Designing a minibinder against a DUF309 domain-containing protein

The chemical problem at this site is covering a patch of aromatic and aliphatic side chains while satisfying the polar and charged groups in and around it. The target is a DUF309 domain-containing protein from unclassified Ignavibacteria, and the binder is a helical protein of 74 residues. All structures and binding effects here come from computation, not measurement.

Target: MSDDRFDRGIQEFNGGRYFECHDLLEDLWHDTRGRDRLFLQGLIQVSVGFYHFLNCNYKGAASQFTRGLGKLDGYRPSYHGLELDRFTTEVVHWLAMAEEGLRGSVPAFDESGIPKLQPQVPHVSEQTGSVSR

Starting binder: SENEKILKELIEKAWEELKKDPTPESVKKVFNKLFNEVEDKFPEVDDWSLKSKVFKSMSRFESLVDEVQEKLEQ

Predicted starting complex, target first:
Amino acid sequence: MSDDRFDRGIQEFNGGRYFECHDLLEDLWHDTRGRDRLFLQGLIQVSVGFYHFLNCNYKGAASQFTRGLGKLDGYRPSYHGLELDRFTTEVVHWLAMAEEGLRGSVPAFDESGIPKLQPQVPHVSEQTGSVSR
Amino acid sequence: SENEKILKELIEKAWEELKKDPTPESVKKVFNKLFNEVEDKFPEVDDWSLKSKVFKSMSRFESLVDEVQEKLEQ
Repeated sequence: MSDDRFDRGIQEFNGGRYFECHDLLEDLWHDTRGRDRLFLQGLIQVSVGFYHFLNCNYKGAASQFTRGLGKLDGYRPSYHGLELDRFTTEVVHWLAMAEEGLRGSVPAFDESGIPKLQPQVPHVSEQTGSVSR
Repeated sequence: SENEKILKELIEKAWEELKKDPTPESVKKVFNKLFNEVEDKFPEVDDWSLKSKVFKSMSRFESLVDEVQEKLEQ
């Protein structure tokens, strides 16, 4: 069976299709053992958190963001080629908005501000940054 | 299993609630309540196989409401 479910799940997440992301990663998670299993569950929970956030279930979003962030913390700064420090920091901001929504303050947000799961990028400015200020 | 029995009962409760007011707003409300109830009932269980069944029920809920909405437009 293809291991492409991880890459496809990331593509669905980055395309804003959080239900589809969870479905693909859950299928992979069923076949996964060892250290990768908890990582996948963390990603699933963040994706489900965004699904619920966009459907105005702020209690469910806050719960899933909290559980997912707790799992992903052990894989920072990156895992399986994914950058996680900036990603998880951004998810914390969305958790705070979900908590506002849970308290009855409808959050103001732009869906384009939802963080993407991006490859770990080498620090390009190390050659030029050492010359500058 | 006992967890599957409890889950089935929660899903059926949600389905009966939706049937009383089958609107798009009610689907969102009923599904959110169902998910939260499942999360509260199984706080120690991180097995997505149970949560997967909750998400699959969403398709059935949406289908009911779509059918009713189509009839109202006739």

The site is mostly helical. Target F19, W29, I44, V48, Y51 and H52 offer packing surfaces, while target E26 is acidic and K59, R67 and K71 are basic. The starting binder presents F31, N32, F35, N36, E39 and D40 from helix 2, P43 and D46 from a loop, and W48 and F55 from helix 3. Each step is compared with the parent, meaning the best design so far, and edits always refer to binder residues.

Step 1. With N32->H/W48->F, the binder is predicted to underperform the parent. Binder N32 hydrogen-bonds to the backbone of target N55 and lies against N57, while binder W48 spreads over target E26, W29, I44, Q45, V48 and Q64. The variant has no reliable docked position. Phenylalanine may cover too little of that surface, or histidine may miss the backbone bond.

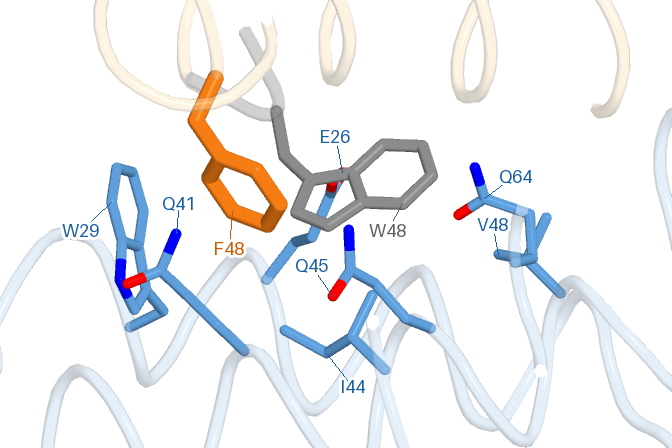
Binder W48->F near target E26, W29, I44 and V48, with the old side chain gray, the new one orange and target residues blue. These views use one predicted model apiece and draw its polar contacts as dashes; only those that persist from model to model count as bonds in the text.

Step 2. The S59->G form is modelled to grip the target less tightly. Binder S59, in helix 3, has no persistent target contact, yet with glycine the binding arrangement becomes uncertain. Contacts don't explain this, though glycine's flexibility could loosen the helix.

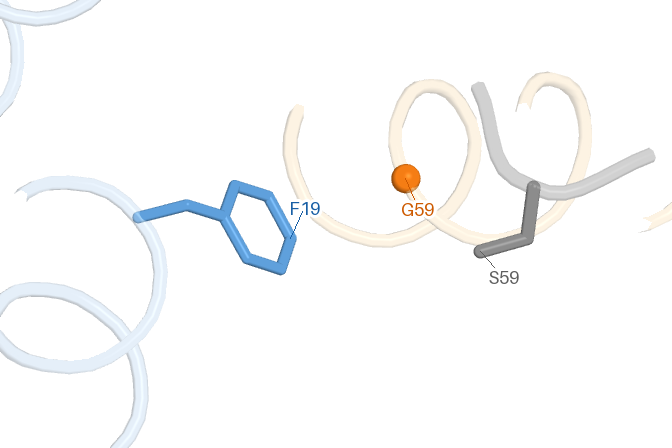
Binder S59->G near target F19.

Step 3. D46->K/F55->M weakens predicted binding. In the parent, loop residue D46 hydrogen-bonds to target Q41, and binder F55 rests against target F19, H22, V48 and Y51. The variant cannot be placed with confidence. Lysine reverses a charge and methionine removes a ring, and this step cannot separate the two effects.

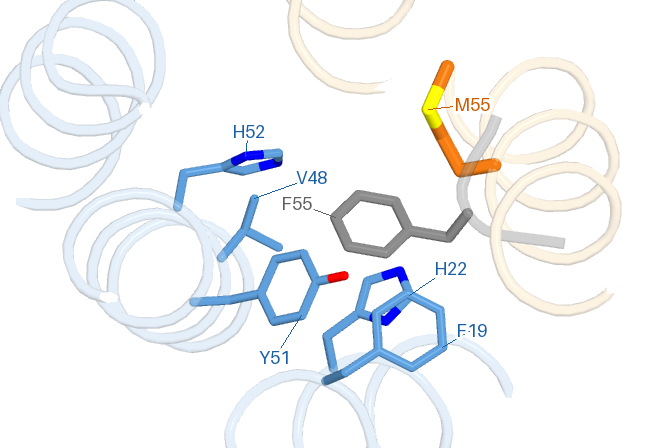
Binder F55->M among target F19, H22, V48, Y51 and H52.

Step 4. One would expect the F31->D/E39->R variant to bind far more weakly than the parent. Binder F31 lies against target Y51 and H52, while binder E39 hydrogen-bonds to target Q64 and forms a salt bridge with R67. No dependable complex emerges. Both edits look costly, since one puts a charge against aromatic rings and the other sets arginine beside arginine.

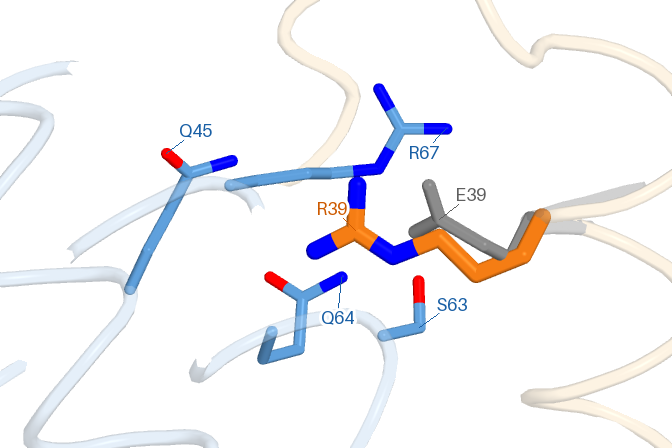
Binder E39->R laid onto the parent's pose, near target Q45, S63, Q64 and R67.

Step 5. The D47->N binder falls short of the parent in the prediction. Loop residue D47 only grazes target W29, so the contacts say little about why the variant's placement is doubtful. Asparagine is nearly the same size, which suggests the charge matters, perhaps for the loop's shape.

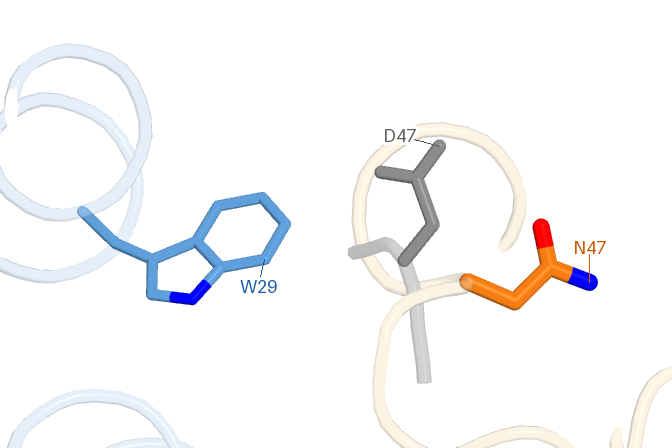
Binder D47->N laid onto the parent's pose, near target W29.

Step 6. The E39->Q/S49->N form has a much looser computed grip, and how it docks is unresolved. Glutamine could still hydrogen-bond to target Q64 but cannot make a salt bridge with R67. Binder S49 only brushes target E26, W29 and H30. The lost charge is the likelier cause, although it is not isolated here.

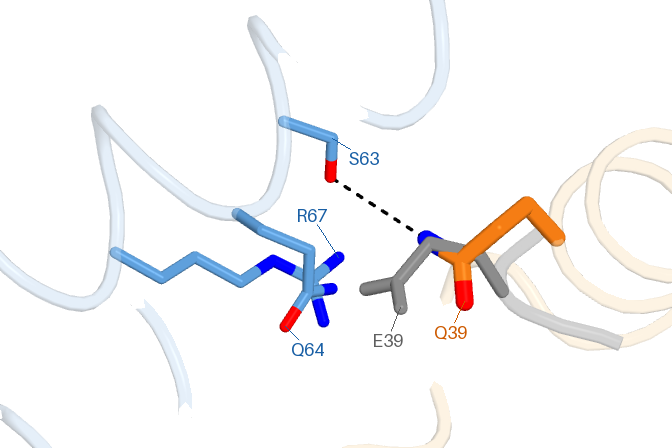
Binder E39->Q near target S63, Q64 and R67.

Step 7. F35->W leaves predicted binding about as it is, so the parent stays. Binder F35 packs against target V48, H52, G60 and Q64. Tryptophan keeps these except G60 and adds a hydrogen bond to H52, while binder W48 gains one to target E26. However, binder N36 leaves target K59, and binder E39 loses its salt bridge with target R67. The gains and losses may cancel.

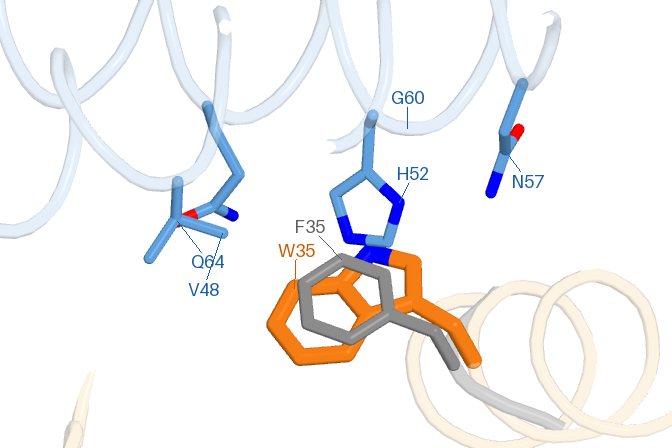
Binder F35->W among target V48, H52, N57, G60 and Q64.

Step 8. One would expect D47->M/S52->K to bind much more weakly than the parent. Binder D47 skims target W29, and binder S52, in helix 3, skims target E26. Lysine might seem a natural partner for that glutamate, but no trustworthy binding geometry appears. The longer side chains may not fit, or losing the loop's aspartate may hurt again.

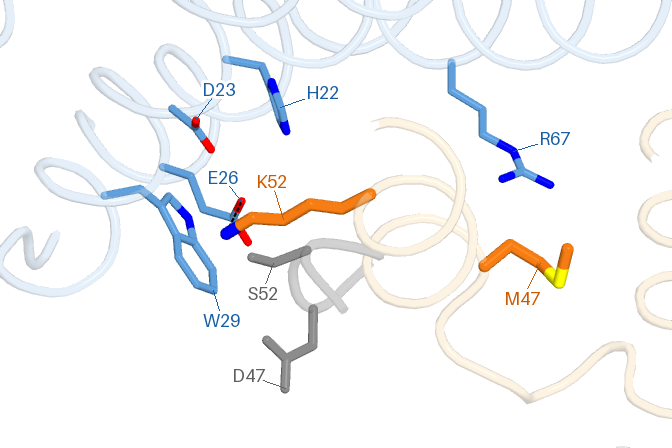
Binder D47->M/S52->K near target H22, D23, E26, W29 and R67.

Step 9. With D46->Q/S52->D, the modelled binder underperforms the parent and its position on the target is unclear. Replacing binder D46 may disturb the hydrogen bonding to target Q41. The new aspartate at binder position 52 would also sit near target E26, where like charges could repel.

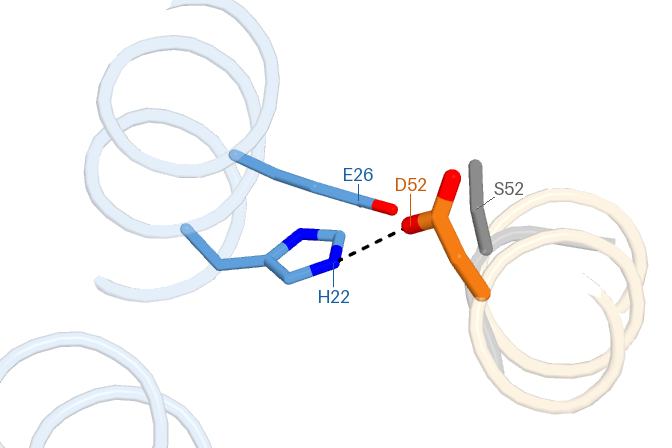
Binder S52->D near target H22 and E26.

Step 10. The E39->Y form is predicted to hold the target far less tightly, again without a convincing docked structure. This single edit shows that the position itself is sensitive. A bulky neutral ring presumably cannot replace a carboxylate beside target Q64 and R67, and the steps with arginine and glutamine here fit a preference for the acid.

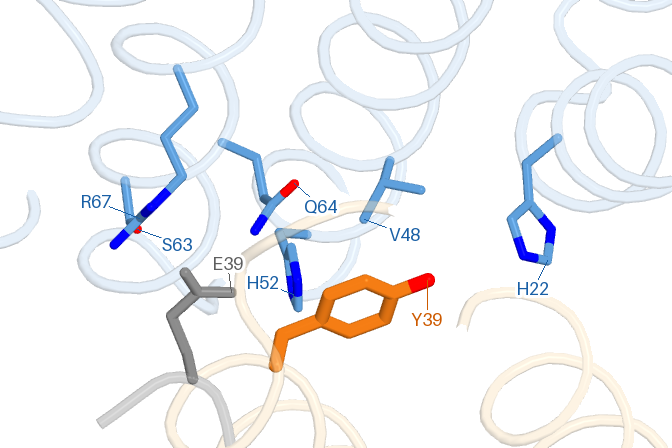
Binder E39->Y near target S63, Q64 and R67.

Step 11. F55->M/S63->K greatly strengthens predicted binding, and both edits go into the new parent. Binder M55 keeps the packing against target F19, H22 and V48 but gives up Y51, and binder W48 gains a hydrogen bond to target E26. Binder position 63 has no lasting target contact as either residue. Flexible methionine may let helix 3 seat better, or lysine may stabilize that helix, so neither gets sole credit. The result does cast suspicion on D46->K in step 3.

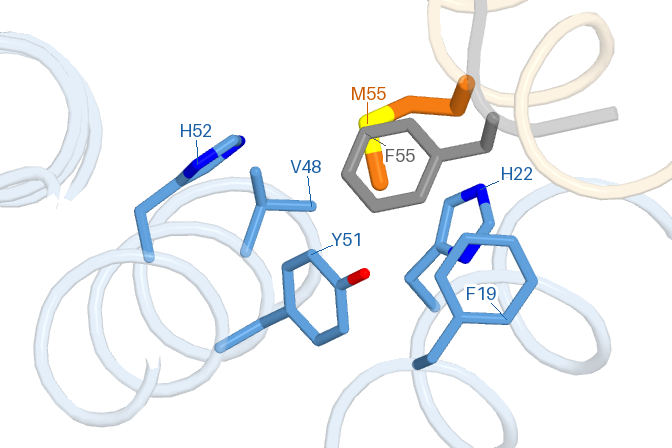
Binder F55->M among target F19, H22, V48, Y51 and H52.

Step 12. One would expect P43->D/K56->R to bind far more weakly than the new parent. The backbone of binder P43 hydrogen-bonds to target R67, and aspartate loses that contact. Binder K56 forms salt bridges with target D23 and E26, whereas arginine keeps only E26. Binder E44 picks up target Q45 and R67, but binder D46 loses its backbone bond to target Q41 and its salt bridge with K71. Removing proline may rearrange the loop.

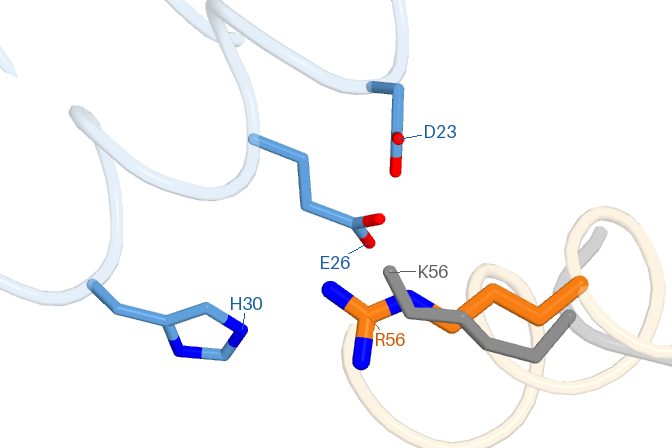
Binder K56->R near target D23, E26 and H30.

Step 13. The M55->L/K56->S binder is computed to fall far below the parent. Leucine touches the same target residues as methionine, namely F19, H22 and V48. Serine forfeits the salt bridges with target D23 and E26 and only grazes F19. Binder S59 gains contact with target F19, but binder F31 leaves target H52, and binder D46 suffers the same losses as in step 12. The missing positive charge is a plausible cause, though leucine's branched shape could contribute.

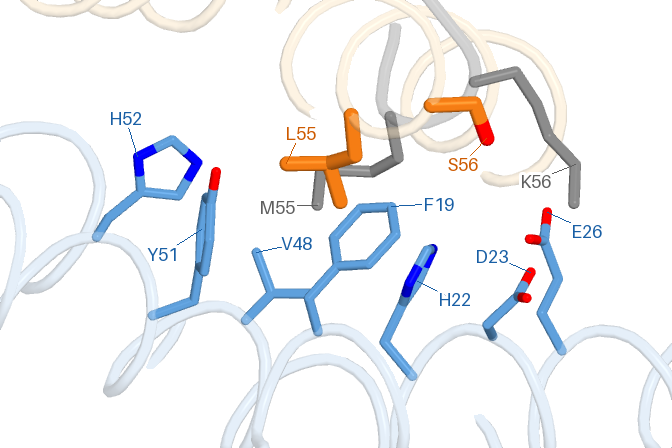
Binder M55->L/K56->S near target F19, H22, D23, E26 and V48.

Step 14. The F35->W form of this parent has a far tighter predicted grip and becomes the new parent. As in step 7, tryptophan packs against target V48, H52 and Q64, drops G60 and hydrogen-bonds to H52, which its ring NH allows and phenylalanine cannot do. Binder N36 and E39 again lose target K59 and R67, respectively. The contacts don't explain the different outcome, but the edit's value evidently depends on the background, which now includes binder M55 and K63.

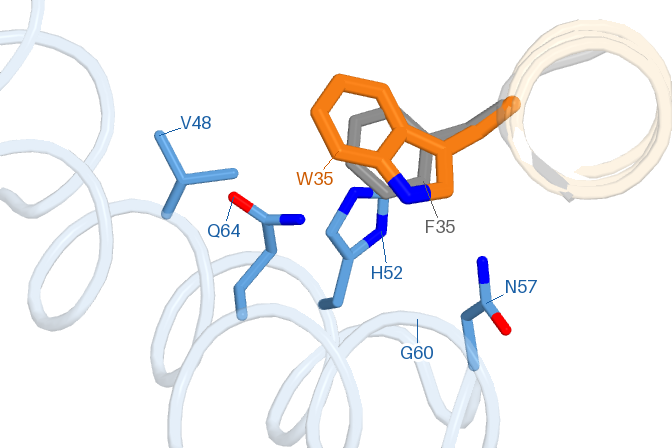
Binder F35->W among target V48, H52, N57, G60 and Q64.

Step 15. N32->S/W48->D sharply weakens modelled binding. Serine still touches target N57 but misses the backbone of N55. Binder W48 hydrogen-bonds to target E26 and covers W29, Q41, I44, Q45 and V48, whereas aspartate loses all this and puts a negative charge beside E26. Binder W35 and E39 also lose their hydrogen bonds to target H52 and Q64. Removing the large indole probably does most of the damage.

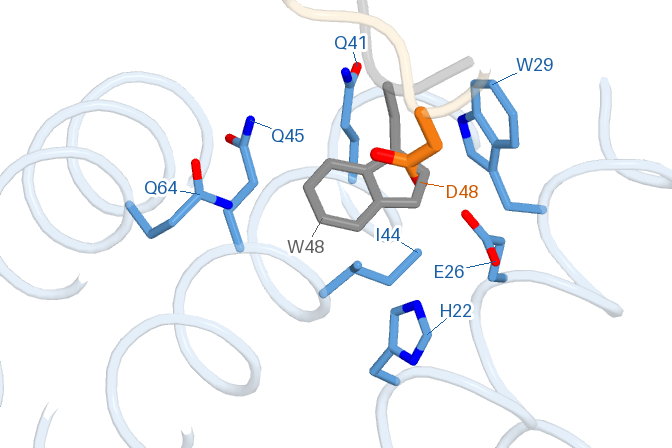
Binder W48->D near target E26, W29, Q41, I44 and Q45.

Step 16. One would expect the F31->Y/D40->T variant to bind much more weakly than the parent. Tyrosine keeps the packing against target Y51 and H52, but threonine trades binder D40's salt bridge with target K59 for a glancing touch. Binder K56 regains a salt bridge with target D23, while binder W48 loses its bond to target E26 and its contact with Q41. The lost acid is the clearer suspect, though the added hydroxyl may matter too.

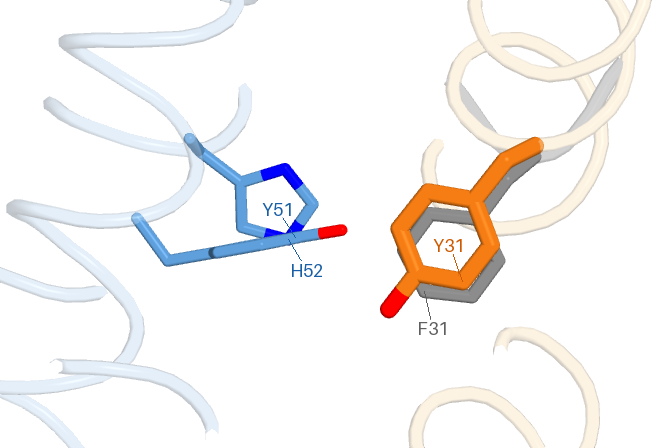
Binder F31->Y near target Y51 and H52.

The best design overall is the one from step 14. It carries F35->W/F55->M/S63->K and has a confidently modelled interface, with far better predicted binding than the start.

Final binder: SENEKILKELIEKAWEELKKDPTPESVKKVFNKLWNEVEDKFPEVDDWSLKSKVMKSMSRFEKLVDEVQEKLEQ

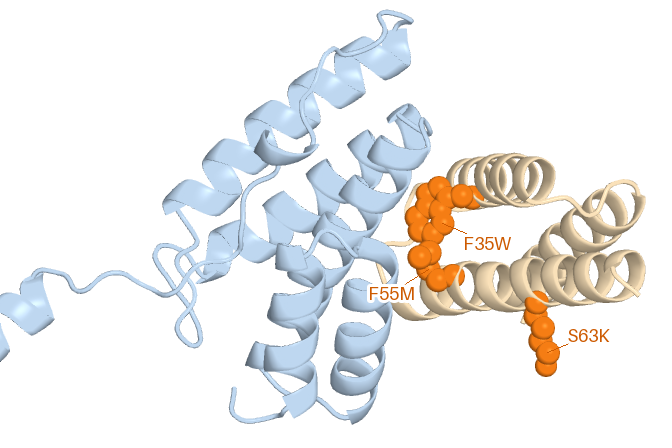
The final complex, with the target pale blue, the binder pale orange and side chains that differ from the start as orange spheres.

For this target, the predictions favor a core of large hydrophobic side chains, some of which can also hydrogen-bond. Binder W48 covers target W29, I44 and V48 while bonding to E26, and binder W35 packs against and bonds to target H52. Binder F31 meets target Y51 and H52, and binder M55 and M58 meet target F19. Binder M55 and K63 are best kept together, since they are favored as a pair and W35 helps only in their company.

Around that core, the predictions favor acids facing the target's basic and polar side: binder D40 for target K59, binder D46 for target R67 and K71, and binder E39 for target S63 and Q64. They also favor keeping binder N32 and N36 near target N55 and N57, P43 and D47 in the loop, and a small neutral S52 and a basic K56 near target E26. Much of this rests on paired edits or modelled contacts alone. The changes to avoid are shrinking binder W48, removing those acids, placing an acid beside target E26 and putting glycine into helix 3.